Engineer: What surface does this nanobody cover on the A-factor receptor protein from Streptomyces? Here are the two chains.

Target: MVRQERAARTRRSLIRAAAETFAEVGFVPASLTVISKRAGVSNGALHFHFANKGVLAEAVEAEAAETVRRLTESARARQGDSLQAVVDATHELMAALAQDVVVRGGFGLAGDIARRAVSPLHKEWQRWVEDSLCRAESSGALARGVPWTVAARVIVAATTGFEVLGGRDASWLSRQNITRSWELLLPLLADRRDLGTLLCAGSRPPAAAPEPSLVPEPELTPAPASAPEQAWGTFGH

Starting nanobody: QVQLQESGGGLVQAGGSLRLSCAASGSTISDGAAGWYRQAPGKQREFVAISLYSRTYYAGSVKGRFTISRDNAKNTVYLQMNSLEPEDTAVYYCNVYLGGVAYWGQGTQVTVSA

Here is the predicted structure of the unmutated complex.
């Protein structure tokens, strides 16, 4: 019991430390020694859990993908074939990128030239958006004459852009930015009869905002020279 | 460039069946979305069915009567239309979405007589 909980905690710590390191320096320069130090474990403990850096990157990607599956499944369960599912999922994805270093690291690996050919996250998000717009098309939720394919490309491109820019400036991931973006897009995409019922800010209350840190975490963050709203501490590329 | 060739349209009595085919050339369509739209006289083009990855979607008016399928080896998508009604009379268009681009066929006429 206690040994299994300790091993699980160590594995989570390694995955988080890896995600942060991959986001800061990229896949190729990332060092397993730096990762183990960040996680507060020995190199031997790291290698007990992960045979090599590639396996560790896969674990980061898999955990990020699980988070994305949970938020997209939750949005689908609440909203069915409505465009509200897409609105809700985009808000939740941006919030996850802002709040969860594993999600941020996983998406950073998806854009990393050494990993993007095998990394699943951008493709999985694209497929979910495409599927959701096919559902909207089949249920009559899209405005007449709106090609679901073009709508999907715009949404995927915009959310990927927000993710990338959000690595340097967290305001790109904000609820206000996503809300304003939907205020622009939904009148063009949504069937006129549904538009008045769609909530651009999402149908769920926002999670509590992360506290801006003026005091860095020990060992893991630099001293705060620029303090009041913490951007992502590193860019993944 | 993808080119789409539709076939299988025609005149049929109500309650009858037709099978539409759409053969693609110029690229494989296995990684894309493929589907069917239709346009009745005096109406806007409307969604009928789409095959996207391992899933299929249908307009409510055709669910249970129409079946979309594909044969990736022949690079072809099909629409099996059963229990046809006069309201199904339209030009049927094949549509393929691949590599970020939507491709359309020329359309094939389906006429269902009462």
């Amino acid at each position: 019991m206690v040994r299994q909980e300790r091993a699980a905690r160590t594995r989570r710590s390694l995955i988080r430390a890896a995600a942060e390191t991959f986001a800061e320096v990229g896949f190729v320069p990332a060092s397993l020694t730096v990762i183990s130090k960040r996680a507060g474990v020995s190199n031997g403990a790291l290698h007990f859990h992960f045979a090599n850096k590639g396996v560790l990157a896969e674990a980061v990607e898999a955990e990020a993908a699980e988070t994305v599956r949970r938020l997209t499944e939750s949005a689908r369960a609440r909203q069915g074939d409505s465009l509200q599912a897409v609105v809700d999922a985009t808000h939740e994805l941006m919030a996850a990128l802002a709040q969860d270093v594993v999600v941020r690291g996983g998406f950073g690996l998806a854009g990393d030239i050494a990993r993007r050919a095998v990394s699943p996250l951008h493709k999985e998000w694209q497929r979910w958006v495409e599927d959701s717009l096919c559902r909207a098309e089949s249920s009559g939720a899209l405005a007449r004459g709106v090609p679901w394919t073009v709508a999907a490309r715009v949404i995927v491109a915009a959310t990927t852009g927000f993710e990338v820019l959000g690595g340097r400036d967290a305001s790109w991931l904000s609820r206000q930015n996503i809300t304003r973006s939907w205020e622009l897009l939904l009148p063009l995409l949504a069937d006129r009869r549904d538009l008045g019922t769609l909530l651009c800010a999402g149908s769920r209350p926002p999670a509590a905002a992360p506290e801006p840190s003026l005091v860095p975490e020990p060992e893991l963050t630099p001293a705060p020279a620029s303090a009041p709203e913490q951007a992502w501490g590193t860019f993944g590329h | 460039q993808v080119q789409l060739q539709e076939s299988g349209g025609g005149l049929v009595q109500a309650g009858g069946s037709l099978r539409l085919s759409c053969a693609a050339s110029g690229s494989t369509i296995s990684d894309g979305a493929a589907g069917w739209y239709r346009q009745a006289p005096g109406k806007q083009r409307e969604f009928v069915a789409i095959s996207l990855y391992s899933r299929t979607y249908y307009a409510g008016s055709v669910k249970g009567r129409f079946t979309i399928s594909r044969d990736n080896a022949k690079n072809t998508v099909y629409l099996q239309m059963n229990s046809l009604e006069p309201e199904d009379t339209a030009v049927y268009y094949c549509n393929v979405y691949l590599g970020g681009v939507a491709y359309w066929g020329q359309g094939t006429q389906v006429t269902v007589s009462a």

Analyst: It covers a mostly helical patch, where the target's Cys134 and Trp148 offer nonpolar surface among charged and polar residues: Arg127, Glu130, Asp131, Arg135, Glu137, Ser138, Thr149 and Arg153, with Arg144 in a loop. Numbering is sequential along each chain and follows no antibody scheme. Nothing here is measured in a lab, as both the structures and the effect of each mutation are computed predictions.

Engineer: The starting nanobody is our working design. In its CDR2, Tyr53 lies against the target's Arg127 and hydrogen-bonds to Glu130, while Ala59 grazes Ser138. What happens with Y53A and A59K together?

Analyst: That mutant ranks far worse and cannot be placed on the target with confidence. Losing the ring and its hydrogen bond is a plausible cause, though the lysine may contribute.

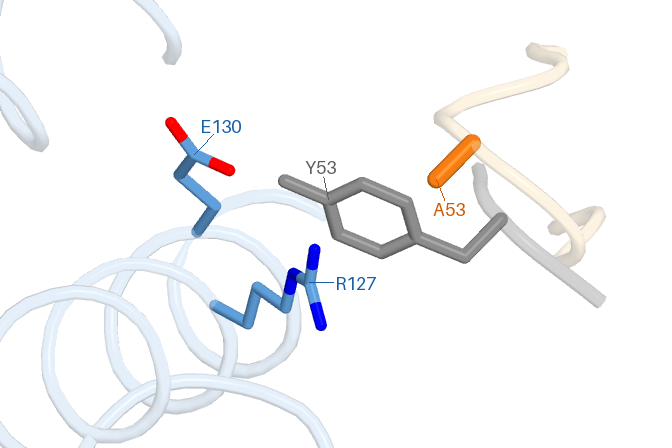
Y53A is shown near the target's Arg127 and Glu130, with the old side chain gray, the new one orange and target residues blue. These views use one predicted model apiece and draw its polar contacts as dashes; only those that persist from model to model count as bonds in the text.

Engineer: The binder's Tyr97, in CDR3, rests on the target's Thr149 and Arg153. How does Y97H fare?

Analyst: It ranks worse, and no reliable arrangement of the complex emerges. Histidine's smaller, more polar ring may cover those two residues less well.

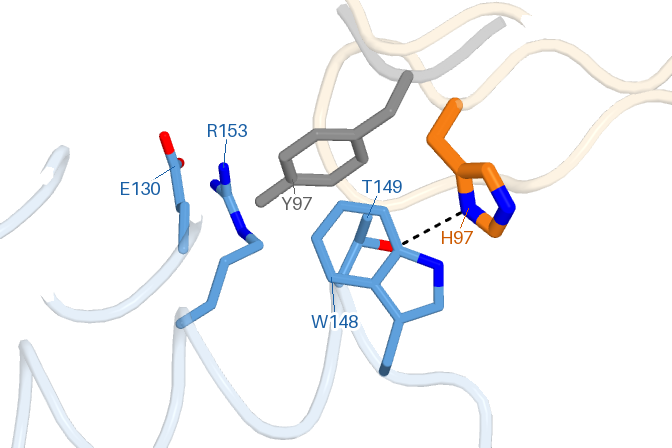
Y97H is shown with the target's Glu130, Trp148, Thr149 and Arg153.

Engineer: Also in CDR3, Ala102 only brushes the target's Thr149. What about A102Q?

Analyst: The ranking stays about the same, so the alanine remains. Glutamine lies against Thr149 and hydrogen-bonds to it, but the binder's framework Gln44 loses its hydrogen bond to the target's Arg144. The gain and loss may cancel.

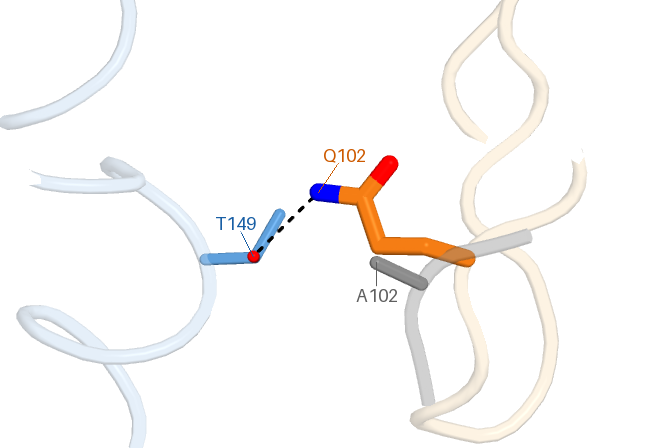
A102Q is shown beside the target's Thr149.

Engineer: Arg55 in CDR2 forms a salt bridge with the target's Asp131, but sits near the like charge of Arg135. What does R55S do?

Analyst: It makes little difference and is not kept. Serine hardly reaches Asp131, and the binder's Tyr97 comes off Arg153. Removing the positive charge probably gives up an attraction and a repulsion together.

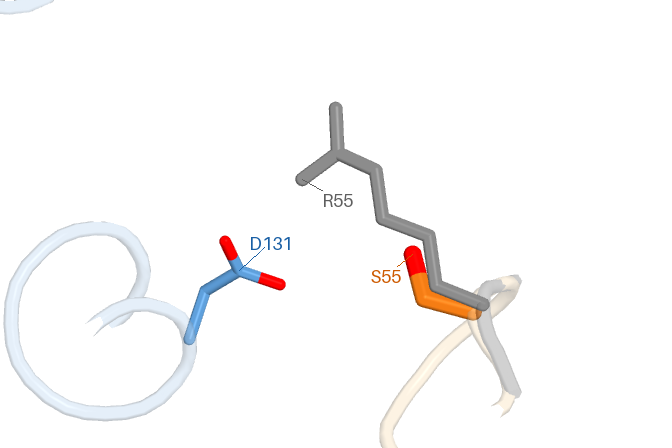
R55S is shown beside the target's Asp131.

Engineer: And G100S, where the CDR3 glycine makes only faint contact with the target's Arg153?

Analyst: This mutant ranks about level with the working design, which stays as it is. Serine settles against Arg153, while the binder's Tyr97 loses that contact and its Phe47 leaves Glu137. It looks like a trade with no net benefit.

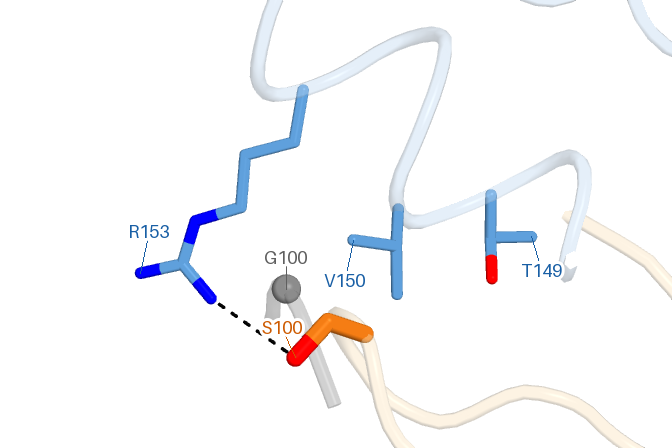
G100S is shown with the target's Thr149, Val150 and Arg153.

Engineer: Back at the binder's Arg55, paired with Asp131 and close to Arg135, how does R55Q compare?

Analyst: It ranks about the same, and arginine stays. Glutamine just skims Asp131, and the binder's Tyr97 again loses contact with Arg153. As with serine, the salt bridge seems dispensable when the nearby repulsion goes too.

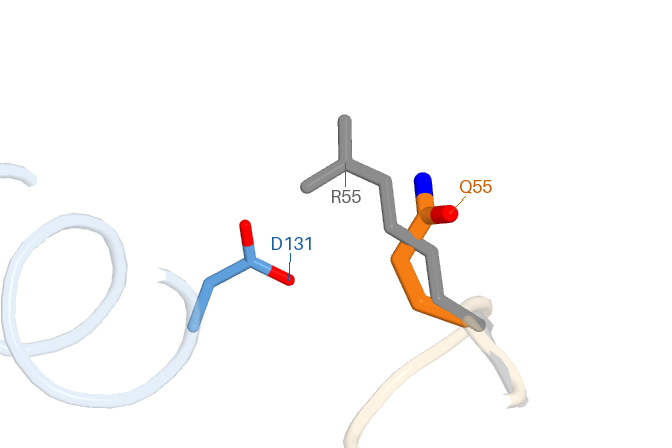
R55Q is shown next to the target's Asp131.

Engineer: In CDR2, Ile50 sits against the target's Cys134 and Trp148, and Tyr53 meets Arg127 and Glu130. What comes of I50V with Y53H?

Analyst: The pair ranks far better, and this mutant becomes the working design. His53 lies against Arg127 and Glu130 and hydrogen-bonds to both Glu130 and Asp131. Val50 keeps Cys134 but gives up Trp148. Elsewhere in the binder, the backbones of Tyr58 and Gly60 gain hydrogen bonds to Ser138, and Tyr57 gains packing against Asp131, while Leu52 leaves Cys134 and Tyr97 leaves Arg153. The smaller side chains may let CDR2 settle more favorably along the helix, with histidine's ring nitrogens suiting the acidic pair. Neither mutation can take the credit alone.

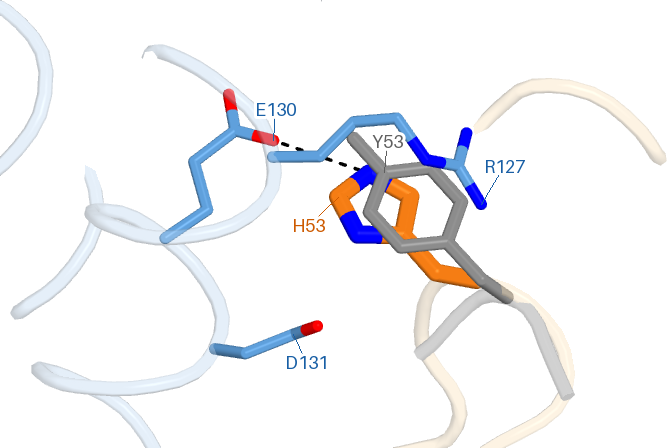
Y53H is shown with the target's Arg127, Glu130 and Asp131.

Engineer: CDR2's Tyr57 now hydrogen-bonds to the target's Asp131 and lies across Asp131, Cys134 and Arg135. The binder's Arg55 still bridges to Asp131. What about R55Y with Y57N?

Analyst: The result is far worse, with no dependable placement on the target. Since position 55 tolerates serine and glutamine in the starting design, I suspect the loss of the Tyr57 ring, although a bulky tyrosine at 55 could also interfere.

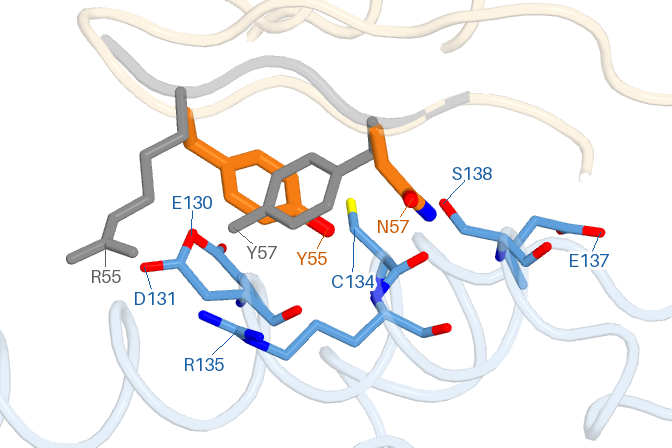
R55Y and Y57N are laid onto the working design's pose, near the target's Glu130, Asp131, Cys134, Arg135, Glu137 and Ser138.

Engineer: The binder's His53 touches Arg127 and bonds to Glu130 and Asp131, and its Tyr97 rests on Thr149. How do H53V and Y97T do together?

Analyst: They rank far worse, and the predicted complex is too uncertain to read contacts from. Valine's side chain cannot hydrogen-bond to the acids, and threonine lacks tyrosine's reach. Either loss, or both, could be responsible.

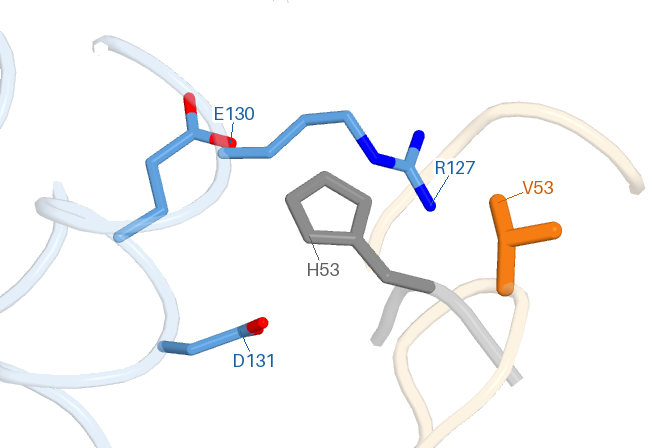
H53V is laid onto the working design's pose, with the target's Arg127, Glu130 and Asp131.

Engineer: In this working design, CDR3's Ala102 has no consistent contact with the target. What does A102N do?

Analyst: It ranks better and is carried forward. Asn102 hydrogen-bonds to the target's Thr149, apparently adding an anchor at no cost elsewhere. Glutamine reaches the same partner without a benefit, but in the starting design and with another bond lost, so side-chain length may not be the whole difference.

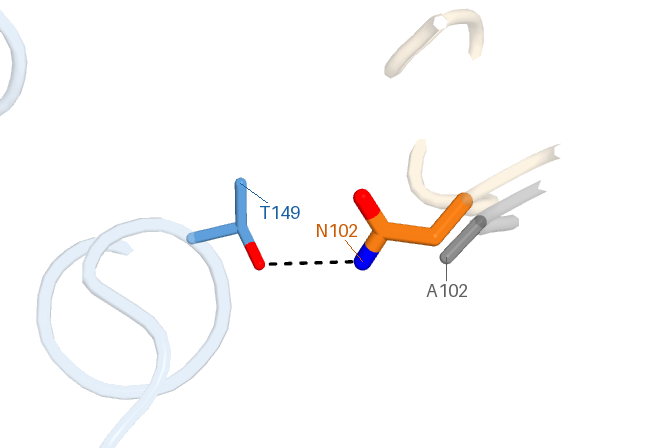
A102N is shown beside the target's Thr149.

Engineer: The binder's Tyr57 spans Asp131, Cys134 and Arg135, and its CDR2 neighbor Tyr58 bonds to Ser138 through the backbone. What happens with Y57H and Y58R?

Analyst: That mutant falls far below the working design. His57 keeps the hydrogen bond to Asp131 and the contacts with Cys134 and Arg135, but no longer packs against Asp131. Arg58 only grazes Ser138, without the backbone bond, and the binder's His53 loses its bond to Asp131. The fit of CDR2 seems to loosen, though the two mutations' effects cannot be separated.

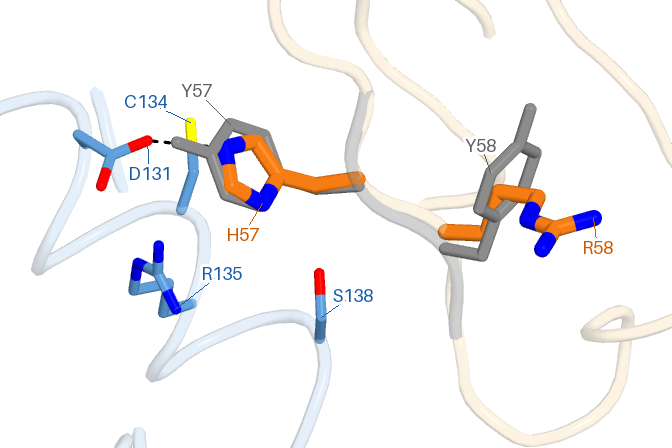
Y57H and Y58R are shown with the target's Asp131, Cys134, Arg135 and Ser138.

Engineer: Leu52 in CDR2 now touches the target's Glu130 and Trp148, and Arg55 still pairs with Asp131 near Arg135. How about L52I with R55K?

Analyst: The ranking is better, and both join the working design. Ile52 keeps Trp148 and leaves Glu130. Lys55 retains both the salt bridge and the nearby like charge, while the binder's Tyr57 loses its hydrogen bond to Asp131. These contacts don't explain the improvement.

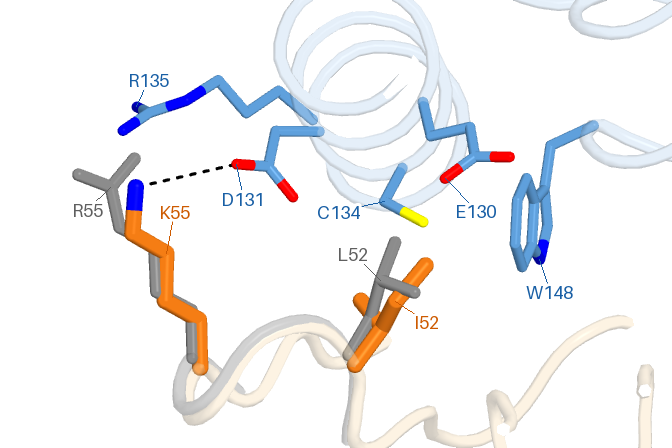
L52I and R55K are shown with the target's Glu130, Asp131, Cys134, Arg135 and Trp148.

Engineer: CDR2's Ala59 scarcely meets the target's Ser138. Does A59R change anything?

Analyst: The ranking is essentially unchanged, so alanine stays. Arginine makes the same marginal contact, suggesting that this side chain matters little. That also hints that Y53A is the costly partner of A59K, though arginine is not lysine and the background differs.

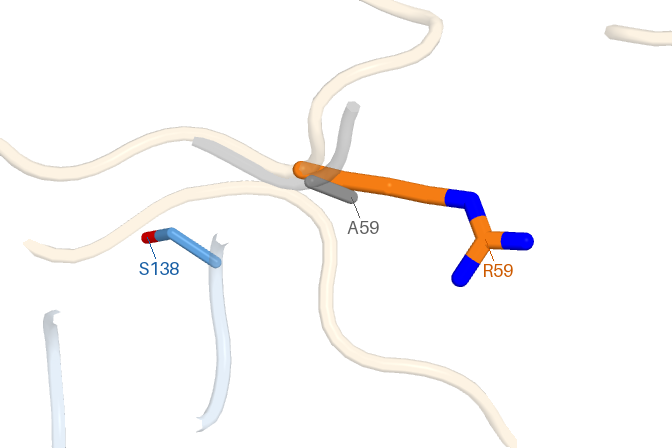
A59R is shown beside the target's Ser138.

Engineer: The binder's Val50 rests on Cys134, and its Gly100 lightly touches Arg153. What do V50I and G100S give?

Analyst: This mutant ranks worse and is dropped. Ile50 regains Trp148, and Ser100 makes a backbone hydrogen bond to Arg153. The binder's Phe47 picks up Ser138 and its Ile52 picks up Cys134, but Tyr58 loses its backbone bond to Ser138 and Tyr97 loses a hydrogen bond to Arg153. The added packing apparently fails to repay those bonds. G100S alone is neutral in the starting design, which casts suspicion on isoleucine without proving it responsible.

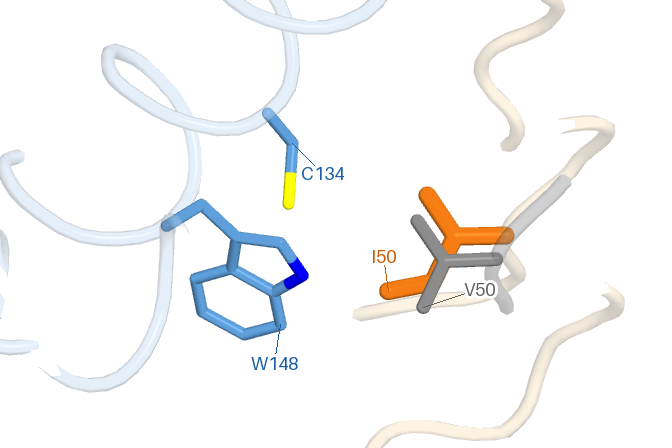
V50I is shown with the target's Cys134 and Trp148.

Engineer: Which design is best overall?

Analyst: The one carrying I50V, L52I, Y53H, R55K and A102N. It ranks far better than the start, and its interface is predicted with confidence.

Its sequence is: QVQLQESGGGLVQAGGSLRLSCAASGSTISDGAAGWYRQAPGKQREFVAVSIHSKTYYAGSVKGRFTISRDNAKNTVYLQMNSLEPEDTAVYYCNVYLGGVNYWGQGTQVTVSA

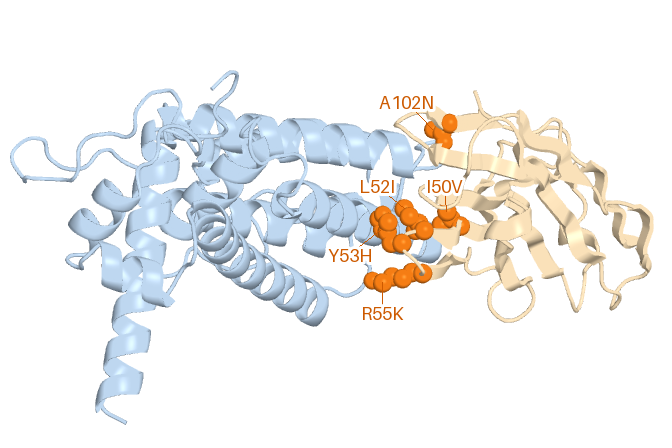
The whole final complex is shown with the target pale blue, the binder pale orange and the side chains that differ from the start as orange spheres.

Engineer: So what does this target want from a binder?

Analyst: The predictions favor a CDR2 fitted closely along the helix from Arg127 to Ser138. On the binder, that means histidine at 53 bonding to Glu130 and Asp131, tyrosine at 57 across Asp131, Cys134 and Arg135, and the backbone at 58 and 60 within bonding reach of Ser138. Modest nonpolar side chains cover the hydrophobic patch, with Val50 on Cys134 and Ala33 and Ile52 on Trp148, while Phe47 rests on Glu137. In CDR3, they favor tyrosine at 97 for Thr149 and Arg153, and asparagine at 102 for Thr149. Lysine suits binder position 55, though a salt bridge there appears optional, and position 59 seems to offer little.

The predictions argue against swapping the rings at 53, 57 or 97 for small side chains, or disturbing Tyr57 and Tyr58, although that evidence comes from paired mutations. They also disfavor histidine at 97, and extra packing that comes at the expense of the hydrogen bonds to Ser138 and Arg153.